# How a small protein grips a cysteine dioxygenase: reading an interface one change at a time

A lone tryptophan sits on a strand in the site studied here, among small, greasy residues, with arginines, glutamates and polar loops nearby. The target is a cysteine dioxygenase family protein from Allopusillimonas. The binder is an 83-residue minibinder that meets it mostly with strands and loops. Structures and outcomes alike are computed, by modelling each complex and judging its interface; nothing here is measured.

Target sequence: MARKIDLACQGAADKLPQAVARILCEQGSDAVLLTPEQCKGNDQCYTRHLLYADPAGRYTVVAIVWSPGQQTPVHAHYTWCAYRVFSGSLEEDRYQWDAGHACAHHGATVARVAGQTGFGHAGMDQIHRLRNTSAHPAISIHVYGVDAARVSTHVNRLAPEAHESQREAELA

Starting binder sequence: MTLDDAIDAAYDRFVAELRERFGDLRVSGYQRYFDPVETDEGPVRIRAVSEPAIDPELVVVHLQVRFADGRFEDEARAFPVRR

The two are predicted to dock like this:
Amino acid sequence: MARKIDLACQGAADKLPQAVARILCEQGSDAVLLTPEQCKGNDQCYTRHLLYADPAGRYTVVAIVWSPGQQTPVHAHYTWCAYRVFSGSLEEDRYQWDAGHACAHHGATVARVAGQTGFGHAGMDQIHRLRNTSAHPAISIHVYGVDAARVSTHVNRLAPEAHESQREAELA
Amino acid sequence: MTLDDAIDAAYDRFVAELRERFGDLRVSGYQRYFDPVETDEGPVRIRAVSEPAIDPELVVVHLQVRFADGRFEDEARAFPVRR
């Protein structure tokens, strides 16, 4: 996996997220070995596990464990990203940014079952939320175009939803 | 106050709020919109959201700073889950 991603990093930057998603898709479940600890979640929030840090700092590979009902905030990204569902299922809510009202509007929701992939570029043109809406744990494998020291703080760019933005303003 | 002072204050207040309400900082999706504050770069409104870190002993706090002209700046810092 990492060797193929290293080769993809030598290619065109605008095609890198899609190339990494294809690599994740083609590896199969047997090529990604998770320890029992790396499959561990918790009841309060989704859990991130570091799987691999590129020595050159070009990308980081993370496993995310989603107990039932867990989700991200609605967000864009500071960097390119790609992911694959390893086990269980996720829903990906896709959003468009309304700069005039400074909020994100829900567009479509895409179901992702094990083996399916998603990818995105940096910027506000690709906004989403990942959710585990099932009654079972889900695990996904993510590749972010950032070094490991920054992967927790330099990936997600928050975007308020139209209805959440109104609700939060009323509570303030 | 300076913008940097307002940002530092927002982190401190949000972390204190998480610890008061939840005991530790391991809470995903909790959000706070702070009241507008005057700074040396004009009035700003700050939104805070918590998110898990890779290190299970840390939590990430994201801040989004909205300026009067509608532009945004974002940043994040990691904090210990327990004091």

The tryptophan is the target's W97, and the binder's F72 packs against it and A102. Further along, the binder's I54 fills a greasy patch formed by the target's R48, L50, V62 and V151, while its E51 bonds with Y46 and N156 and pairs with the positive charge of R48. The binder's P52 rests on C45 and Y46. Each step mutates the parent, the best design so far, and a mutant replaces the parent only if it is predicted to bind better.

## Step 1: R26M and P52A

Change: R26M in a loop and P52A on the first strand. Predicted effect on the binder's hold on the target: looser. The parent stays.

R26 makes only marginal contact with the target's N42, Q44 and C45, and M26 does little more. P52 packs on C45 and Y46; A52 loses that packing but keeps its backbone hydrogen bond to R48. Nearby, the binder's E51 loses its salt bridge with R48. The smaller alanine probably leaves less surface against the loop, though the two mutations are not separated.

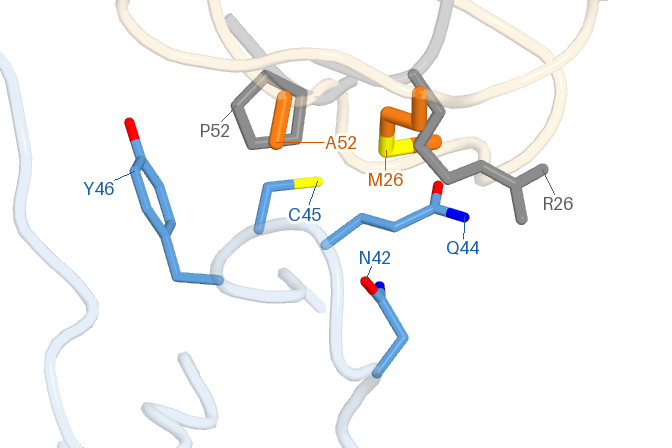
Close-up of R26M and P52A near the target's N42, Q44, C45 and Y46, with the old side chains gray, the new ones orange and the target's residues blue. Throughout, dashed lines are the polar contacts of just the one model drawn; the discussion ignores those that don't recur across predictions.

## Step 2: S28L, A53T and V60F

Versus the parent, S28L, A53T and V60F together are predicted to bind much worse. The parent stays.

The direct contacts hardly show why. L28 still packs on the target's C45, T53 gains packing on S152, and F60 still covers S152 and T153, as V60 does. The damage appears at the binder's E51, which loses its salt bridge with R48, its packing on Y46 and its hydrogen bond to N156. The bulkier side chains may disturb this neighbor, but which one matters is unknown.

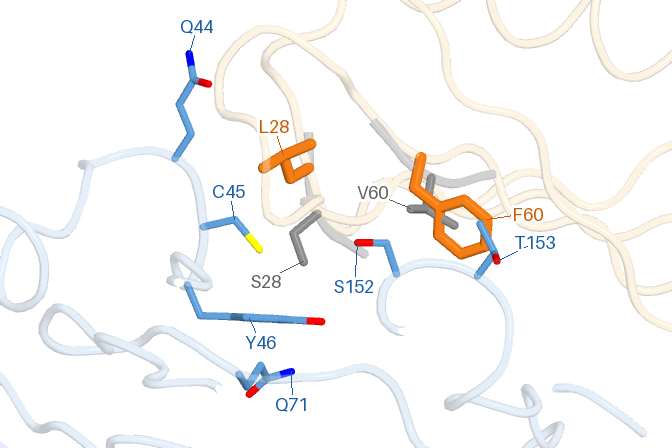
Close-up of S28L and V60F, with the target's Q44, C45, Y46, Q71, S152 and T153.

## Step 3: P52A, I54P and H62Q

Carrying P52A, I54P and H62Q, the binder is probably a much weaker binder than the parent, which stays in place.

In the parent, P52 packs on the target's C45 and Y46, I54 packs on R48, L50, V62 and V151 with a backbone hydrogen bond to S152, and H62 packs on N156 and L158. The mutant has no reliably modelled placement, so its new contacts can't be read. Proline lacks the backbone hydrogen that most residues have and is rigid, which may suit position 54 poorly, but three mutations share the result.

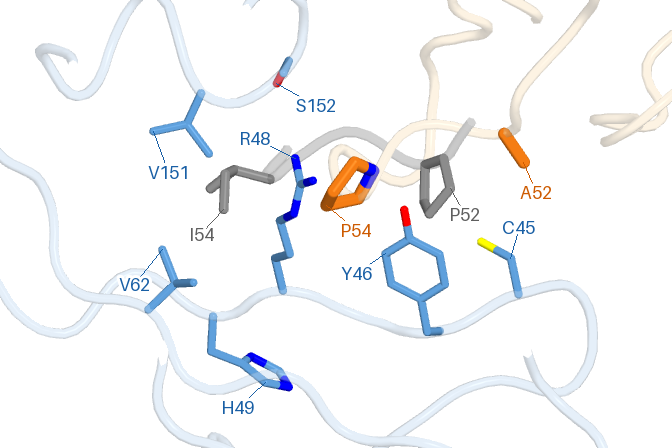
Close-up of I54P and P52A, with the target's C45, Y46, R48, H49, V62, V151 and S152.

## Step 4: I54D, A76Y and A78Q

Change: I54D in the loop, with A76Y and A78Q on the third strand. Predicted effect on the binder's hold on the target: much looser. The parent stays.

I54 sits against the target's L50, V62 and V151, an oily setting where a charged aspartate is likely to be unwelcome. A76 packs on T153, and A78 only grazes it. The model does not settle on a trustworthy pose for the mutant, so the larger side chains at 76 and 78 may share the blame.

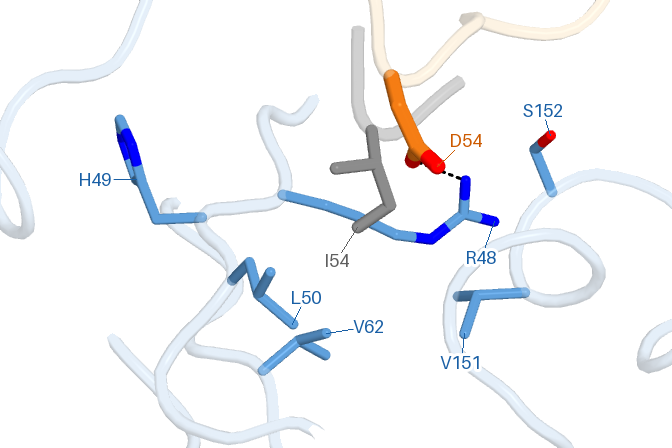
Close-up of I54D, with the target's R48, H49, L50, V62, V151 and S152.

## Step 5: Q31E and I54V

Versus the parent, Q31E and I54V together are predicted to bind better. This design becomes the new parent.

V54 keeps every contact of I54: packing on the target's R48, L50, V62 and V151, and the backbone hydrogen bond to S152. Valine is smaller but still greasy, so it plausibly suits the same patch. E31 gains a salt bridge with R167, though it also sits near the like charge of E164. Elsewhere, F72 trades A102 for M124, and D74 loses its salt bridge with R157. The gain can't be assigned to either mutation.

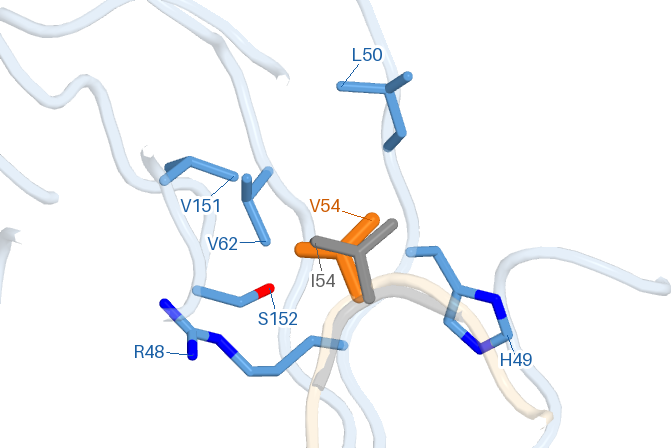
Close-up of I54V, with the target's R48, H49, L50, V62, V151 and S152.

## Step 6: E31D, F72L and D74R

Carrying E31D, F72L and D74R, the binder is probably a stronger binder than the parent, and it takes over as parent.

D31 stays near the target's E164 but loses the salt bridge with R167. L72 keeps only P160, where F72 also packs on W97 and M124. The clearest gain is at 74: D74 has just a backbone hydrogen bond to Y78, while R74 packs on M124, R157 and L158 and bonds to the backbone of L158. The arginine's longer side chain probably helps it reach these residues, despite the like charge of R157.

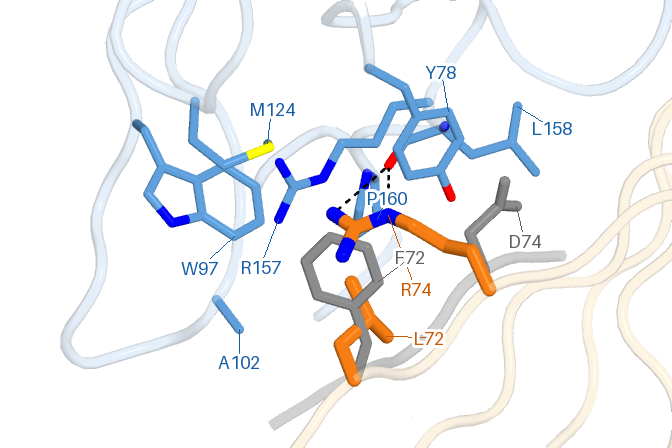
Close-up of F72L and D74R, with the target's Y78, W97, A102, M124, R157, L158 and P160.

## Step 7: R26Y, R66N and L72F

Change: R26Y in the loop, R66N on the second strand and L72F on the third. Predicted effect on the binder's hold on the target: much looser. The parent stays.

Two positions gain packing: Y26 on the target's C45, and F72 on W97 and A102 as well as P160. R66, however, bonds with S165 and the backbone of H101 and A102, and pairs with the negative charge of E168. N66 merely comes near E168. Losing the arginine's charge and reach is a likely cost, though not an isolated one.

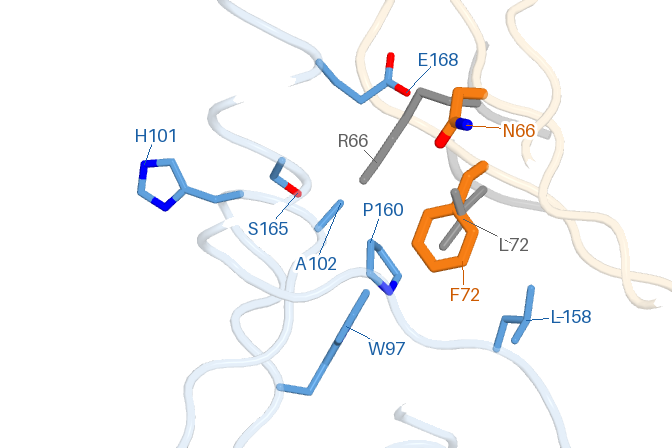
Close-up of R66N and L72F, with the target's W97, H101, A102, L158, P160, S165 and E168.

## Step 8: R47Y, Q64L and L72V

Versus the parent, R47Y, Q64L and L72V together are predicted to bind better. This design is the new parent.

R47 has a salt bridge with the target's E164; Y47 gives it up and packs on L158 and P160. Q64 packs on P160 and bonds with E168; L64 drops that bond and packs on L158 and P160. V72 loses P160 and only brushes A102. The pattern suggests that greasy side chains at 47 and 64 suit L158 and P160, but the trio is tested only as a set.

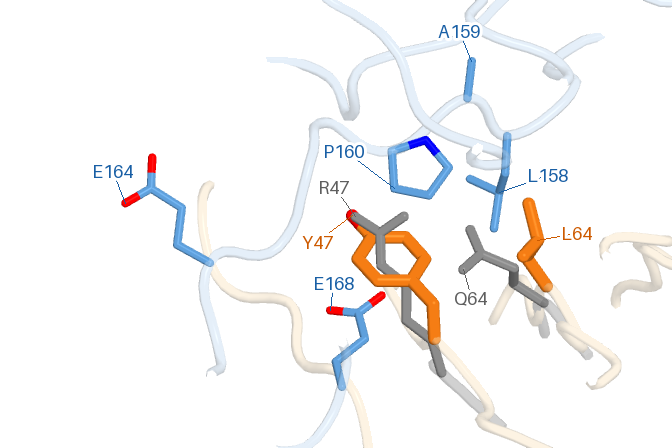
Close-up of R47Y and Q64L, with the target's L158, A159, P160, E164 and E168.

## Step 9: F22N, E51L and A53F

Carrying F22N, E51L and A53F, the binder is probably a much weaker binder than the parent, which stays.

E51 hydrogen-bonds with the target's Y46 and N156. L51 can't replace those bonds with its side chain and packs on P73 and N156 instead. F53 gains packing on S152, and position 22 is marginal either way. The binder's S28 also loses its contacts with Q44, Q70 and Q71. Putting a greasy residue where a polar one bonds is a plausible cause, but A53F could contribute.

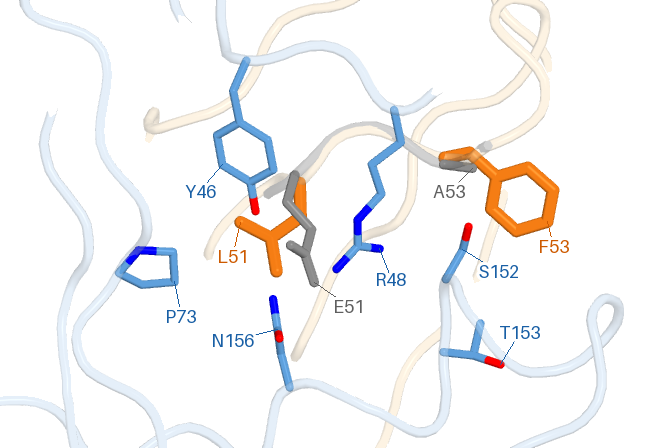
Close-up of E51L and A53F, with the target's Y46, R48, P73, S152, T153 and N156.

## Step 10: V54W and R66I

Change: V54W in the loop and R66I on the second strand. Predicted effect on the binder's hold on the target: much looser. The parent stays.

W54 touches more of the target than V54 does, adding R48, H49, L50 and A148 to V62 and V151 and keeping the backbone bond to S152. I66 still packs on A102, as R66 does. Yet the whole pose shifts, and the binder's S28 loses Q44, C45 and Q70. The tryptophan may be too large for the patch without moving the binder, so more contact need not mean a better fit.

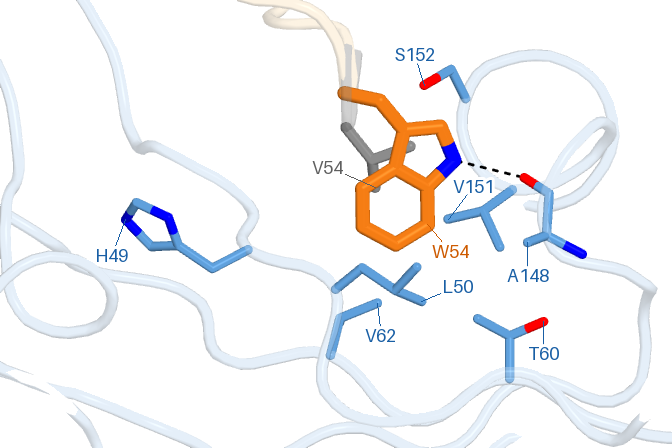
Close-up of V54W, with the target's H49, L50, T60, V62, A148, V151 and S152.

## Step 11: Y47V, V60Y and R74K

Versus the parent, Y47V, V60Y and R74K together are predicted to bind much worse. The parent stays.

In the parent, Y47 packs on the target's L158 and P160, V60 on S152 and T153, and R74 on M124 and R157, with a bond to the backbone of L158. The mutant's pose is too uncertain to show what replaces them. Valine offers less surface than tyrosine at 47, which may matter, but the contacts can't say which mutation does the harm.

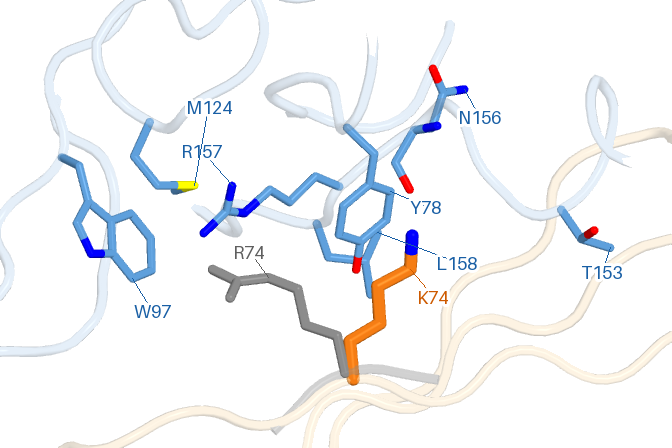
Close-up of R74K, the variant laid onto the earlier design's pose, with the target's Y78, W97, M124, T153, N156, R157 and L158.

## Step 12: V54D, H62Q and R74P

Carrying V54D, H62Q and R74P, the binder is probably a much weaker binder than the parent, which remains.

V54 packs on the target's V62 and V151, H62 packs on L158, and R74 reaches M124, R157 and L158. No dependable pose shows the mutant's contacts. Aspartate again sets a charge against a greasy patch, and proline removes the arginine's long side chain; either could plausibly cost binding.

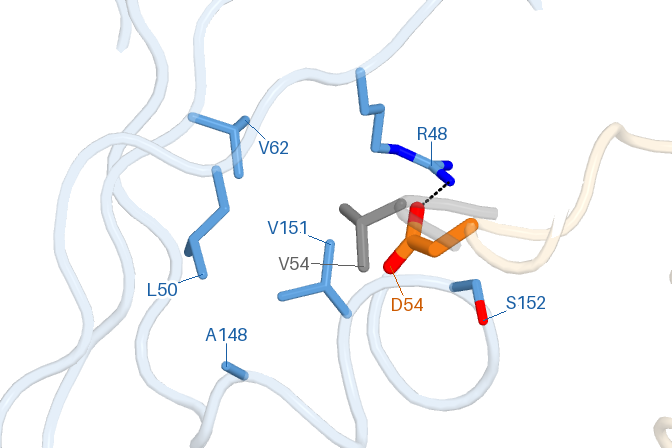
Close-up of V54D, with the target's R48, L50, V62, A148, V151 and S152.

## Step 13: V27E, V49W and V54D

Change: V27E and V54D in loops, with V49W on the first strand. Predicted effect on the binder's hold on the target: much looser. The parent stays.

V27 lies at the edge of contact with the target's Q44 and C45, whereas V49 packs on P73 and L158 and V54 on V62 and V151. The mutant can't be placed with confidence. The charge at 54 is a likely problem, as the patch is unchanged, but the large tryptophan at 49 is not cleared.

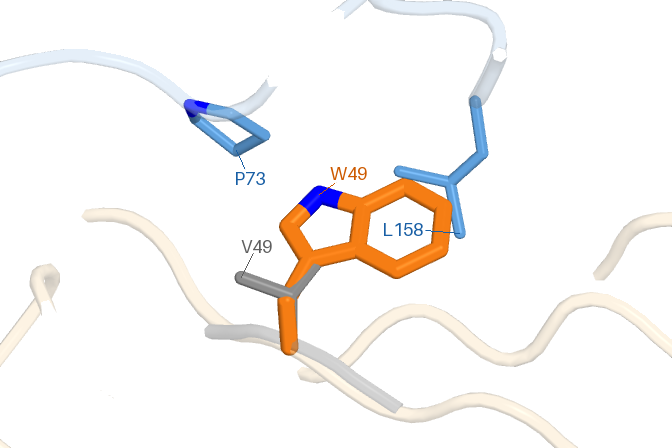
Close-up of V49W, the variant laid onto the earlier design's pose, with the target's P73 and L158.

## Step 14: E51Q, L64K and R74T

Versus the parent, E51Q, L64K and R74T together are predicted to bind much worse. The parent stays.

Q51 keeps the hydrogen bond to the target's Y46 but loses the one to N156, packing on P73 instead. K64 gains a salt bridge with E164 but gives up L64's packing on L158 and P160. T74 bonds with Y78 and still packs on L158, but no longer reaches M124 or R157. The pose shifts too, and S28 loses Q44, Q70 and Q71. The new charge pair probably doesn't repay the lost greasy packing.

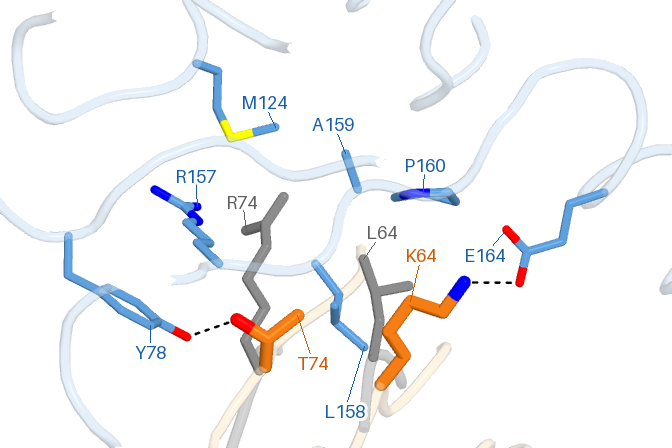
Close-up of L64K and R74T, with the target's Y78, M124, R157, L158, A159, P160 and E164.

## Step 15: Y33V and R45H

Carrying Y33V and R45H, the binder is probably no different a binder from the parent, which is kept.

Y33 packs on the target's P160 and H163; V33 keeps only H163. R45 lies near H163 and S165 with little real contact, and H45 has none that lasts. Little contact is at stake, which may be why little changes.

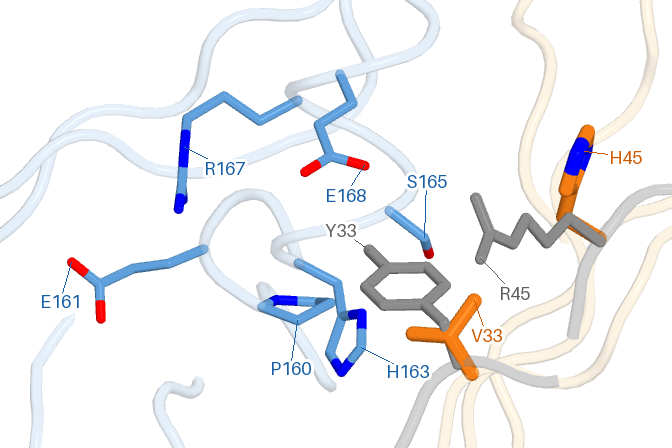
Close-up of Y33V and R45H, with the target's P160, E161, H163, S165, R167 and E168.

## Step 16: V54S, H62Q and R74S

Change: V54S in the loop, H62Q on the second strand and R74S on the third. Predicted effect on the binder's hold on the target: much looser. The parent stays.

The parent's contacts are V54 with the target's V62 and V151, H62 with L158, and R74 with M124, R157 and L158. The mutant's own contacts remain unreadable for want of a firm pose. Serine is small and polar, so it probably serves poorly both against a greasy patch and in place of a long arginine.

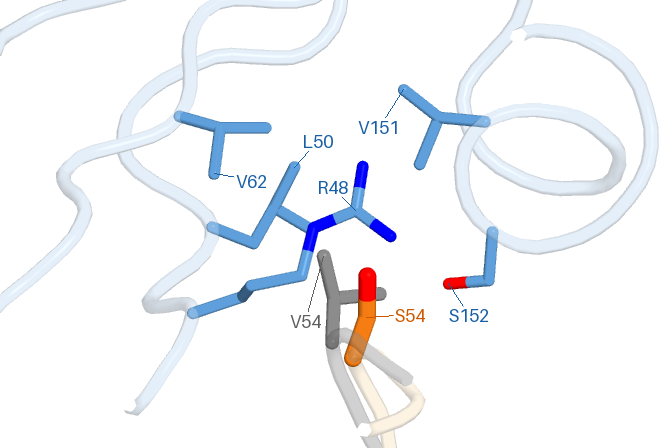
Close-up of V54S, the variant laid onto the earlier design's pose, with the target's R48, L50, V62, V151 and S152.

## Step 17: V27N, G29K and D35G

Versus the parent, V27N, G29K and D35G together are predicted to bind about equally well. The parent stays.

N27 remains marginal near the target's Q44 and C45. K29 packs on Q71, and G35 gains a backbone hydrogen bond with A169. Meanwhile the binder's S28 loses its contacts with Q44, C45 and Q70. Gains and losses may roughly cancel.

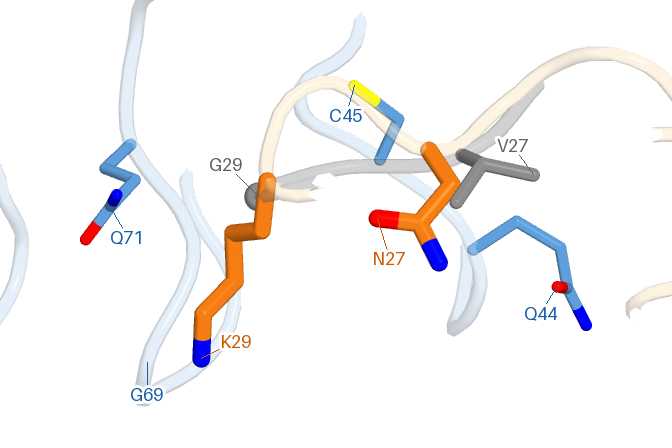
Close-up of V27N and G29K, with the target's Q44, C45, G69 and Q71.

## The design that stands

The best design is the parent set in step 8. It differs from the start by Q31D, R47Y, I54V, Q64L, F72V and D74R, and is predicted to bind much better than the start.

Final binder sequence: MTLDDAIDAAYDRFVAELRERFGDLRVSGYDRYFDPVETDEGPVRIYAVSEPAVDPELVVVHLLVRFADGRVEREARAFPVRR

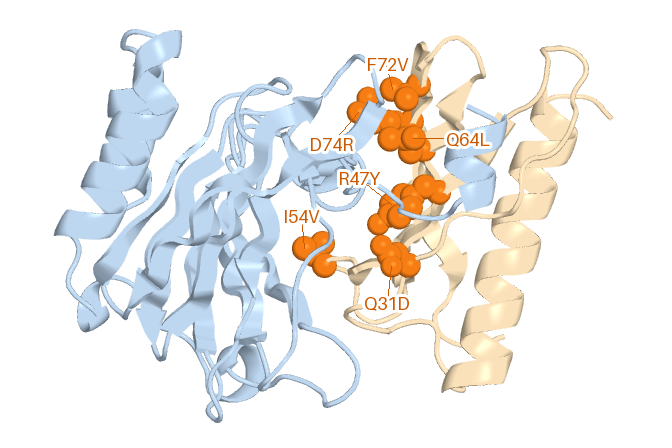
The whole final complex, with the target pale blue, the binder pale orange and the side chains that differ from the start shown as orange spheres.

## What this target wants from a binder

The predictions favor a medium-sized greasy side chain at 54, against the target's V62 and V151. Isoleucine and valine serve there, while every set with aspartate, serine, proline or tryptophan fares much worse. At 47 and 64, they favor tyrosine and leucine over L158 and P160; sets with valine at 47 or lysine at 64 lose ground.

They also favor keeping glutamate at 51, facing Y46 and N156, and arginine at 74, reaching M124, R157 and L158. Sets that replace either one fare much worse, even when lysine keeps the charge at 74. Proline at 52 and valine at 60 also look worth keeping, as does arginine at 66, though always with other mutations in play. Position 72 is less clear: leucine and then valine arrive in improving sets despite touching less of the target.

What to avoid, on these predictions, is charge in the greasy patch, bulk that shifts the pose, and counting contacts as if more were always better. Positions 33 and 45 look tolerant, as do 27, 29 and 35 in the one combination that leaves binding about level. Because nearly every lesson comes from mutations made together, each is a lead to test singly.